Student: Which surface of the target does this nanobody cover?

Tutor: The target is a KANL3/Tex30 alpha/beta hydrolase-like domain-containing protein from Actinomycetota. The binder covers an exposed beta strand and the helices beside it. All structures and effects on binding here are computed, and none has been tested experimentally.

Student: I'll number each chain sequentially, without an antibody numbering scheme.

The target is: MTLLLYPGAGSDSSHSSLAAIERWVAPHRCVRADFPYRKEGRKAPDRAPKLMASIRDDIAGLPDDEPLVLGGRSMGGRVCSMIAAGVDEQPPPPNLAGLVLVSYPLHPPGKPDRLRVEHLPQVNVPTLFISGTNDTFGTPDEIREWTATMPRKAKVQHLFVDRKGHDLKGCDHTIAGAVVDFLERVLGSEFRG

The starting nanobody is: QVQLVESGGGLAKPGGSLRLSCVATGTRGRMYFAGWYRQAPGKDRELVAEILKTGRTNYADSVKGRFTISRDDAKNAVYLQMSDLKSEDTAVYYCNIAILDSSGDREFAILYWGQGTRVTVSS

Structure prediction before any mutation:
Amino acid sequence: MTLLLYPGAGSDSSHSSLAAIERWVAPHRCVRADFPYRKEGRKAPDRAPKLMASIRDDIAGLPDDEPLVLGGRSMGGRVCSMIAAGVDEQPPPPNLAGLVLVSYPLHPPGKPDRLRVEHLPQVNVPTLFISGTNDTFGTPDEIREWTATMPRKAKVQHLFVDRKGHDLKGCDHTIAGAVVDFLERVLGSEFRG
Amino acid sequence: QVQLVESGGGLAKPGGSLRLSCVATGTRGRMYFAGWYRQAPGKDRELVAEILKTGRTNYADSVKGRFTISRDDAKNAVYLQMSDLKSEDTAVYYCNIAILDSSGDREFAILYWGQGTRVTVSS
Repeated sequence: MTLLLYPGAGSDSSHSSLAAIERWVAPHRCVRADFPYRKEGRKAPDRAPKLMASIRDDIAGLPDDEPLVLGGRSMGGRVCSMIAAGVDEQPPPPNLAGLVLVSYPLHPPGKPDRLRVEHLPQVNVPTLFISGTNDTFGTPDEIREWTATMPRKAKVQHLFVDRKGHDLKGCDHTIAGAVVDFLERVLGSEFRG
Repeated sequence: QVQLVESGGGLAKPGGSLRLSCVATGTRGRMYFAGWYRQAPGKDRELVAEILKTGRTNYADSVKGRFTISRDDAKNAVYLQMSDLKSEDTAVYYCNIAILDSSGDREFAILYWGQGTRVTVSS
């Protein structure tokens, strides 16, 4: 299997939580990727179509004969979920087997009506959400409410980390352990063996 | 309310042994995964050991071969058997336990932290 991970808007592929996930899923392939704006040394992210196109390009460079799991932190995870939902008017990758969303940014802080949920009902692969209970981008109740619209095939799993915010500070190994557990459940003997 | 009750800490001599216990109370949910972390004075909290629902374990390199994590699902408990203790094992030890509350195809877990139990290893 291949796990492909993206950072949040203000970070890059070297983020300690992504590195921890990579270490814990070894010897399985894990690719930590950066978006074009980050590779070019810019801080402001591109718009979603460019970000999705970048993910599609990265996927095209990976094996297509084994399961693919996409994911990331905050914005990076959200754009992966948009690929899984076909927001760019292309089908999801045929080998997509799962989605890992760390600190999904349900809405901007202080703007709970600015929801980023419209595509979620079209996500048809097993999906793991990991969020802090104090995350100002979405409370556990809000996240549970809006992910309830996701299909049965999404087999949605939530891990909420008590008293942690959007950055999930100090939780790298907790995040990595949850991802490993998720992959074992989704892939079974393919992951263990 | 879910509470994690830690016990078994205390003073030990180098080469000695301690057994830490952590029990989740106030819930009908099942233990999903659990772990032990430690924080030495002036340092960040670090992973010591983790045990997954399947029984798979992960250990920090510094404790491999000396410490063993185990779980008792009937009691919602996680344990850390500490052997061949060294002065660098001195720390406050924290457990965490993810409690699963499932409904149909949707699994929800909340990860709780214990308050900590102090382990001191000195001659």

What happens with Ala98Gly, in the binder's CDR3?

Tutor: Ala98 only grazes target Leu159. The variant is a much poorer predicted binder, with no reliable docking position. So faint a contact hardly explains that; perhaps glycine loosens the base of the loop.

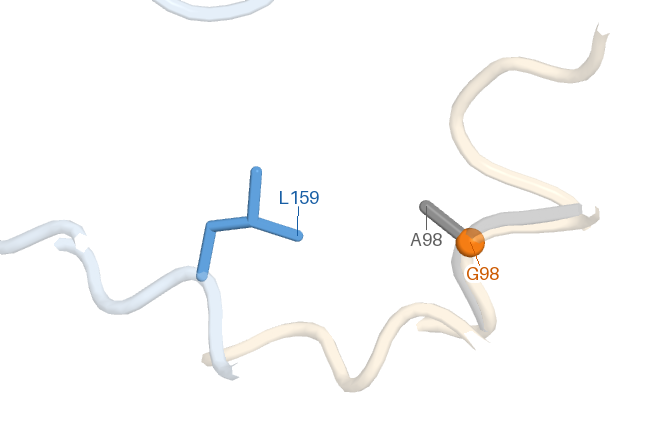
Close-up of Ala98Gly near target Leu159, with the old side chain gray, the new one orange and target residues blue. Dashes in these pictures mark polar contacts in a single prediction; some don't hold up in repeat predictions, and the text doesn't count them.

Student: What about Asp105Tyr, further along CDR3?

Tutor: Asp105 brushes target Arg152. Predicted binding is essentially unchanged. The tyrosine lies against Arg152 and hydrogen-bonds to the target's Met150 backbone, but these contacts apparently add little, so we keep the starting design.

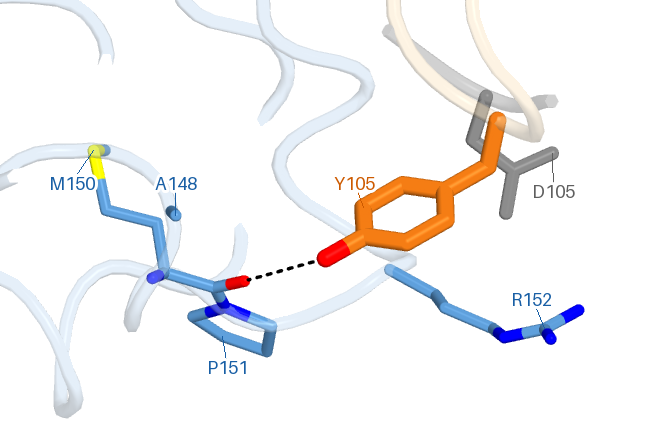
Asp105Tyr beside target Ala148, Met150, Pro151 and Arg152.

Student: And Phe108Ile, in the same loop?

Tutor: Phe108 rests against target Arg144, His158 and Phe160. The mutation is predicted to improve binding, and this variant becomes the current lead. Isoleucine touches the same residues. Elsewhere, binder Phe33 gains contact with target Thr174, and binder Leu52 with Gly177 and Val180, although binder Arg56 loses its salt bridge to Glu184. The smaller, strand-favoring side chain may let the binder settle better against the helix.

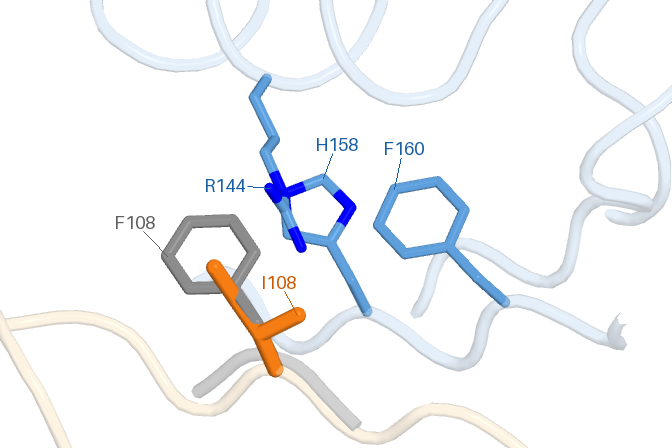
Phe108Ile with target Arg144, His158 and Phe160.

Student: What does reversing a charge with Asp105Arg do?

Tutor: In the current lead, Asp105 forms a salt bridge with target Arg152. The modelled interface holds about level, even though the new arginine puts a positive charge near Arg152. That pairing seems to matter little, and Asp105 stays.

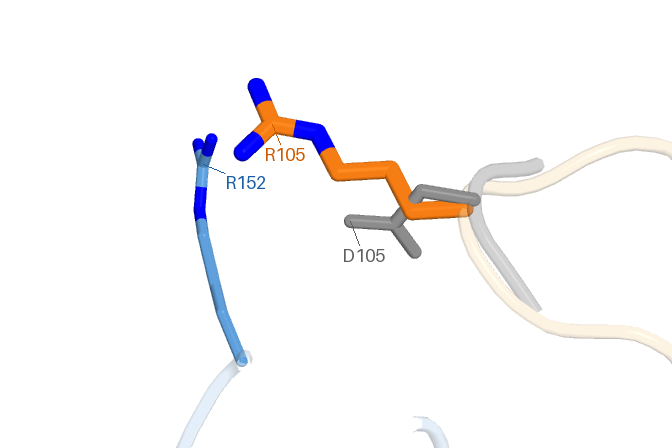
Asp105Arg next to target Arg152.

Student: How about its neighbor, with Arg106Ala?

Tutor: Arg106 hydrogen-bonds to target Thr147 and His158 and leans on Val156. Expected affinity hardly moves. Alanine loses those bonds and just skims Val156 and His158, while binder Arg56 regains its salt bridge to Glu184. The lost bonds may be dispensable or offset, but the mutation isn't adopted.

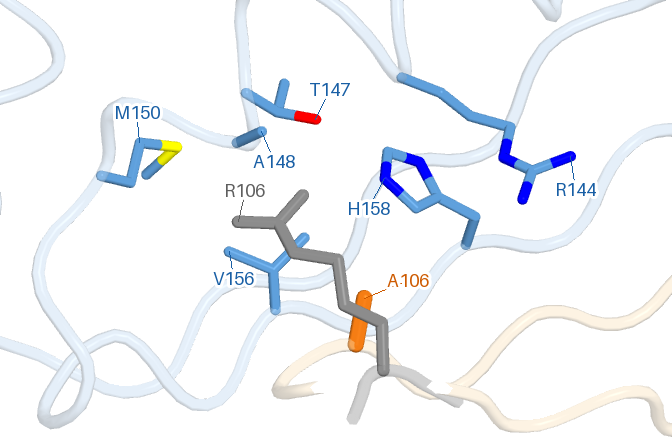
Arg106Ala among target Arg144, Thr147, Ala148, Met150, Val156 and His158.

Student: In CDR2, what comes of Lys53Arg?

Tutor: Lys53 makes only glancing contact with target Asp181. This mutation is expected to enhance affinity greatly, and it joins Phe108Ile in the current lead. Arginine forms a salt bridge with Asp181 and packs against target Arg185 despite their like charges. The bridge from binder Arg56 to Glu184 also returns. Arginine's broad, flat guanidinium group probably engages the acid more readily than lysine's tip does.

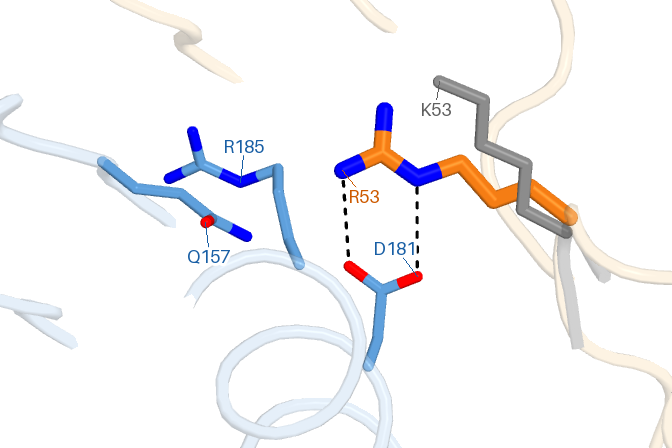
Lys53Arg with target Gln157, Asp181 and Arg185.

Student: How does Asp105Thr compare with that lead?

Tutor: Asp105 is still paired with target Arg152. The variant is neither a better nor a poorer predicted binder, and it is set aside. Threonine makes no lasting target contact. Since tyrosine and arginine are also neutral here, the position appears to contribute little.

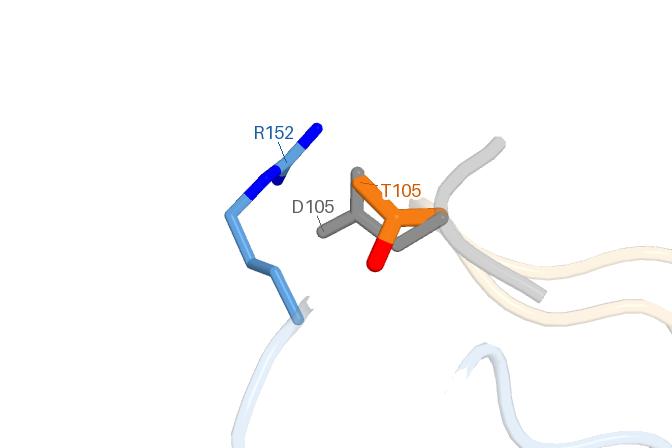
Asp105Thr near target Arg152.

Student: What about Arg106Gly?

Tutor: Arg106 now hydrogen-bonds to the backbone of target Arg144 as well as to Thr147 and His158, and it packs against Val156. The modelled interface deteriorates. Glycine keeps just a faint touch on Val156. Alanine sheds hydrogen bonds without a penalty, albeit in an earlier lead, so extra loop flexibility may be the cost here.

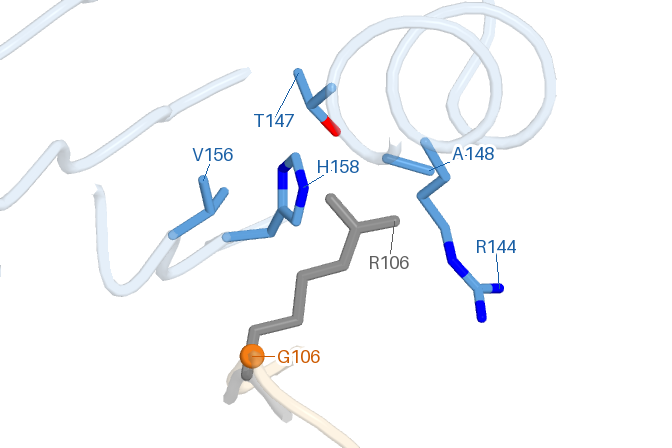
Arg106Gly with target Arg144, Thr147, Ala148, Val156 and His158.

Student: And an aromatic ring there, Arg106Tyr?

Tutor: It replaces the same arginine, with its bonds to target Arg144, Thr147 and His158. The mutation is predicted to impair binding, so Arg106 remains. Tyrosine packs against Ala148 and Val156 and hydrogen-bonds to the Ala148 backbone. The contacts don't clearly explain the loss, though a long, rigid side chain may fit awkwardly.

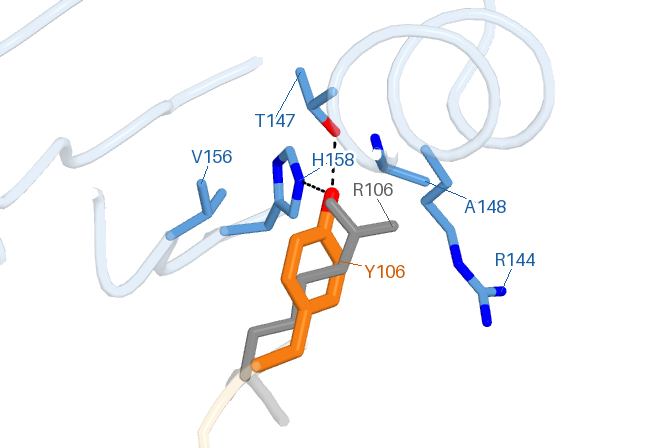
Arg106Tyr amid target Arg144, Thr147, Ala148, Val156 and His158.

Student: What does Arg56Trp do in CDR2?

Tutor: Arg56 has its salt bridge to target Glu184. Predicted affinity stays about where it is. Tryptophan gives up the bridge and lies against target Trp24 and Arg192, plausibly trading a charge pair for packing of similar worth. The current lead keeps arginine.

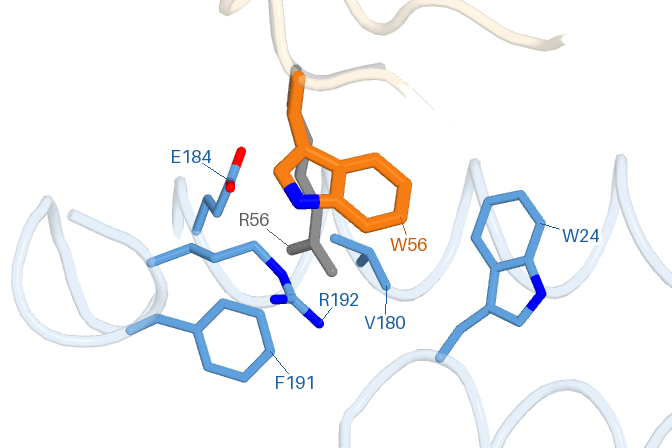
Arg56Trp with target Trp24, Val180, Glu184, Phe191 and Arg192.

Student: Back in CDR3, how does Ala109Val fare?

Tutor: The backbone of Ala109 hydrogen-bonds to those of target His158 and Phe160, pairing like a strand in a sheet. The modelled interface deteriorates sharply. Valine preserves those bonds and adds contact with Leu159, so lost pairing isn't the explanation. Its branched side chain may crowd a space that suits a methyl group.

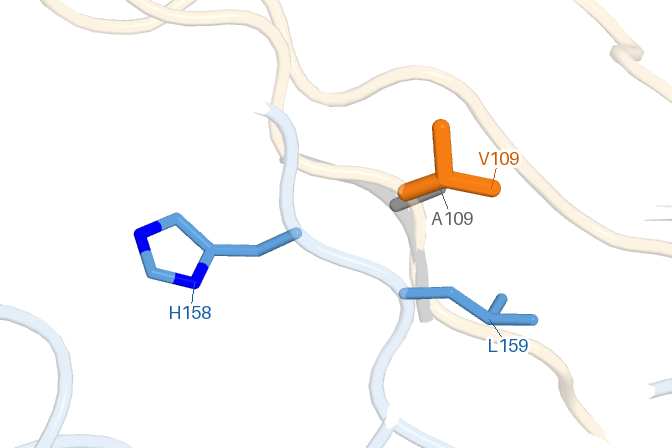
Ala109Val against target His158 and Leu159.

Student: What of the isomer swap Leu111Ile?

Tutor: Leu111 continues the backbone pairing with target Phe160 and Asp162, and its side chain sits on Val161 and Thr174. The swap is expected to reduce affinity. Isoleucine retains all of that and also reaches Leu159, so the contacts offer no clear cause. Branching next to the backbone may fit less comfortably, as with valine at binder position 109.

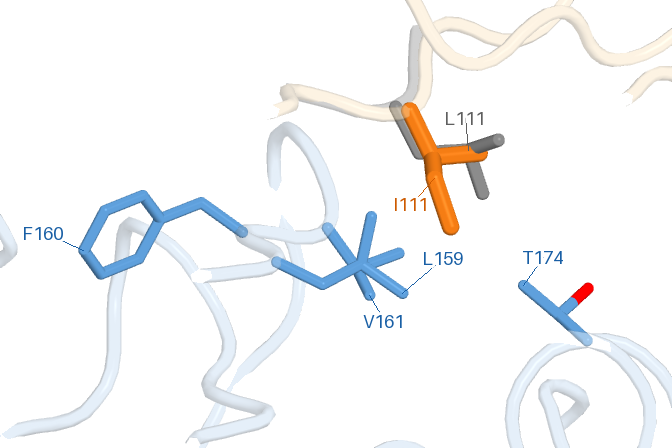
Leu111Ile with target Leu159, Phe160, Val161 and Thr174.

Student: And Leu52Phe, in CDR2?

Tutor: In the current lead, Leu52 lightly touches Gly177 and Val180 on the target helix. The variant is a far poorer predicted binder. Phenylalanine presses against Trp24 and Gly177, while over in CDR3, binder Tyr112 loses contact with Asp162. The ring may be too bulky to sit close to the helix without shifting the binder.

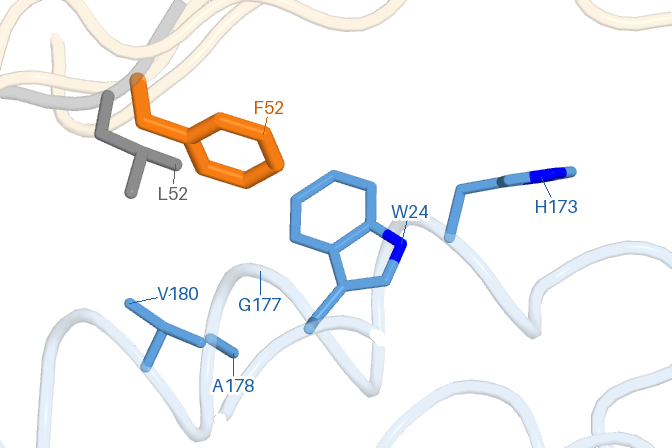
Leu52Phe near target Trp24, His173, Gly177, Ala178 and Val180.

Student: What happens in CDR1 with Tyr32Gly?

Tutor: Tyr32 hydrogen-bonds to target Gln157 and Asp181 and also packs against the latter. Removing its side chain is predicted to impair binding, so the tyrosine stays. Glycine has no persistent target contact. The likely loss is a ring and hydroxyl group that span the target's strand and helix.

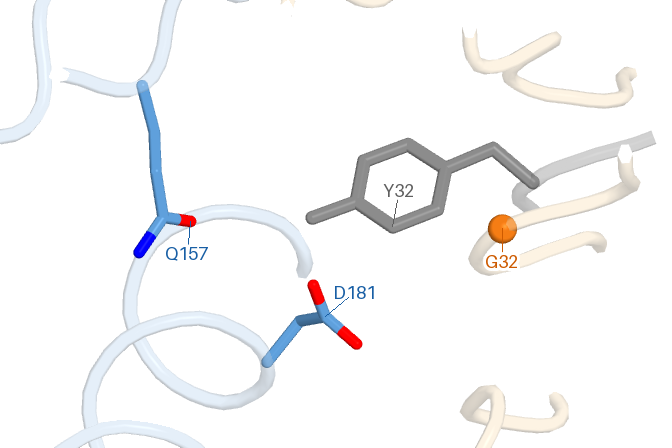
Tyr32Gly with target Gln157 and Asp181.

Student: How about Arg106His?

Tutor: Again the arginine starts out bonded to target Arg144, Thr147 and His158, and resting on Val156. The modelled interface is about as good as before, and the lead stands. Histidine packs against Thr147 and Val156 without those bonds. With alanine also tolerated, arginine's bonds look optional; glycine's flexibility and tyrosine's bulk are likelier liabilities.

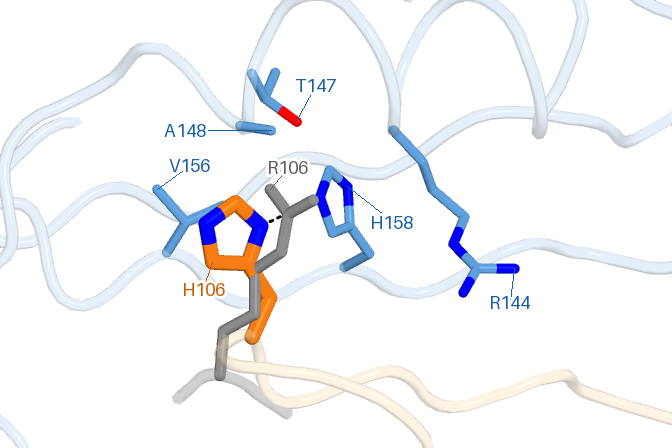
Arg106His with target Arg144, Thr147, Ala148, Val156 and His158.

Student: What does Asn58Tyr do in CDR2?

Tutor: Asn58 has only a light contact with target Trp24. The mutation is predicted to improve binding substantially and is carried into the current lead. Tyrosine packs against Trp24 and Val180 and hydrogen-bonds to the Trp24 backbone, while binder Thr54 picks up a hydrogen bond and packing with Glu184. The ring probably covers a hydrophobic patch that asparagine is too short and polar to use.

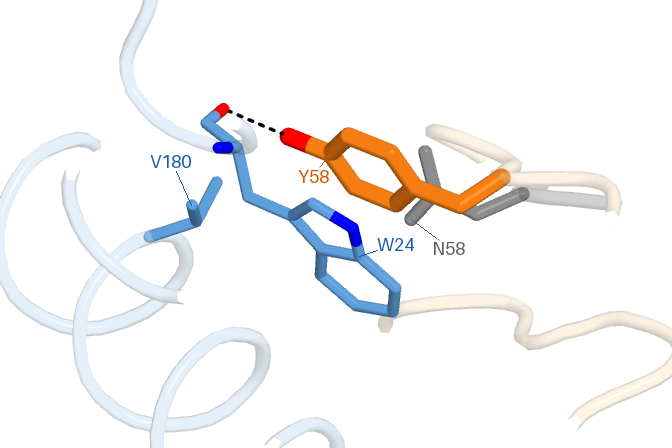
Asn58Tyr against target Trp24 and Val180.

Student: And Ile110Val, in CDR3?

Tutor: Ile110 just grazes target Leu159 and Phe160. Predicted binding shows no real change, so isoleucine is retained. Valine brushes the same residues and Asp162, suggesting that the missing carbon does little at the interface.

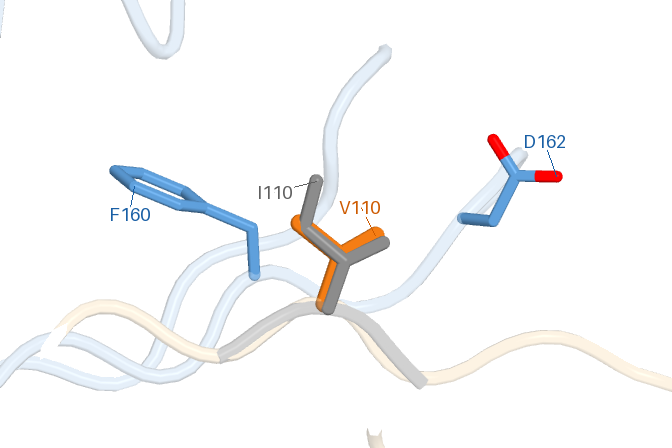
Ile110Val beside target Phe160 and Asp162.

Student: Which design comes out best overall?

Tutor: The one carrying Lys53Arg + Asn58Tyr + Phe108Ile. It is a much better predicted binder than the starting nanobody, and its interface is modelled with confidence.

Its sequence is: QVQLVESGGGLAKPGGSLRLSCVATGTRGRMYFAGWYRQAPGKDRELVAEILRTGRTYYADSVKGRFTISRDDAKNAVYLQMSDLKSEDTAVYYCNIAILDSSGDREIAILYWGQGTRVTVSS

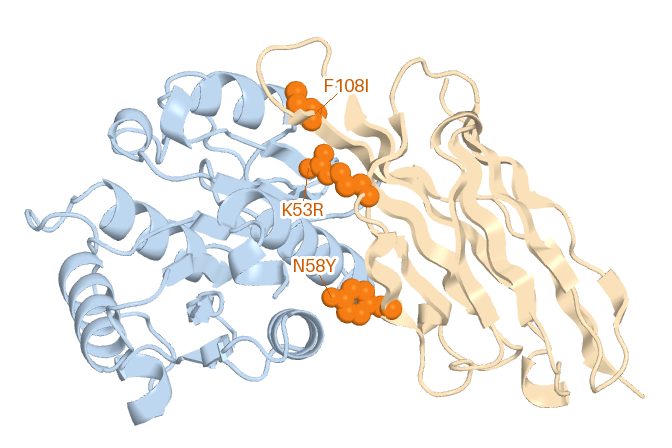
The whole final complex, with the target pale blue, the binder pale orange and side chains that differ from the start as orange spheres.

Student: So what does this target want from a binder?

Tutor: The predictions favor a CDR3 that pairs its backbone with target His158, Phe160 and Asp162, through binder positions 107, 109 and 111. Along it, they prefer isoleucine to phenylalanine at 108, a small alanine at 109 and leucine at 111.

On the helical face, they favor binder Arg53 and Tyr32 meeting target Asp181, Tyr58 covering target Trp24 and Val180, and a moderately sized leucine at 52. Binder position 56 can either pair with target Glu184 or offer aromatic packing. Position 105 accepts varied side chains, 110 takes isoleucine or valine, and 106 takes arginine, histidine or alanine.

They disfavor glycine at binder positions 32, 98 and 106, large rings at 52 and 106, and beta-branching at 109 and 111. Added contacts alone don't ensure better predicted binding, because a side chain apparently also has to suit the space around it.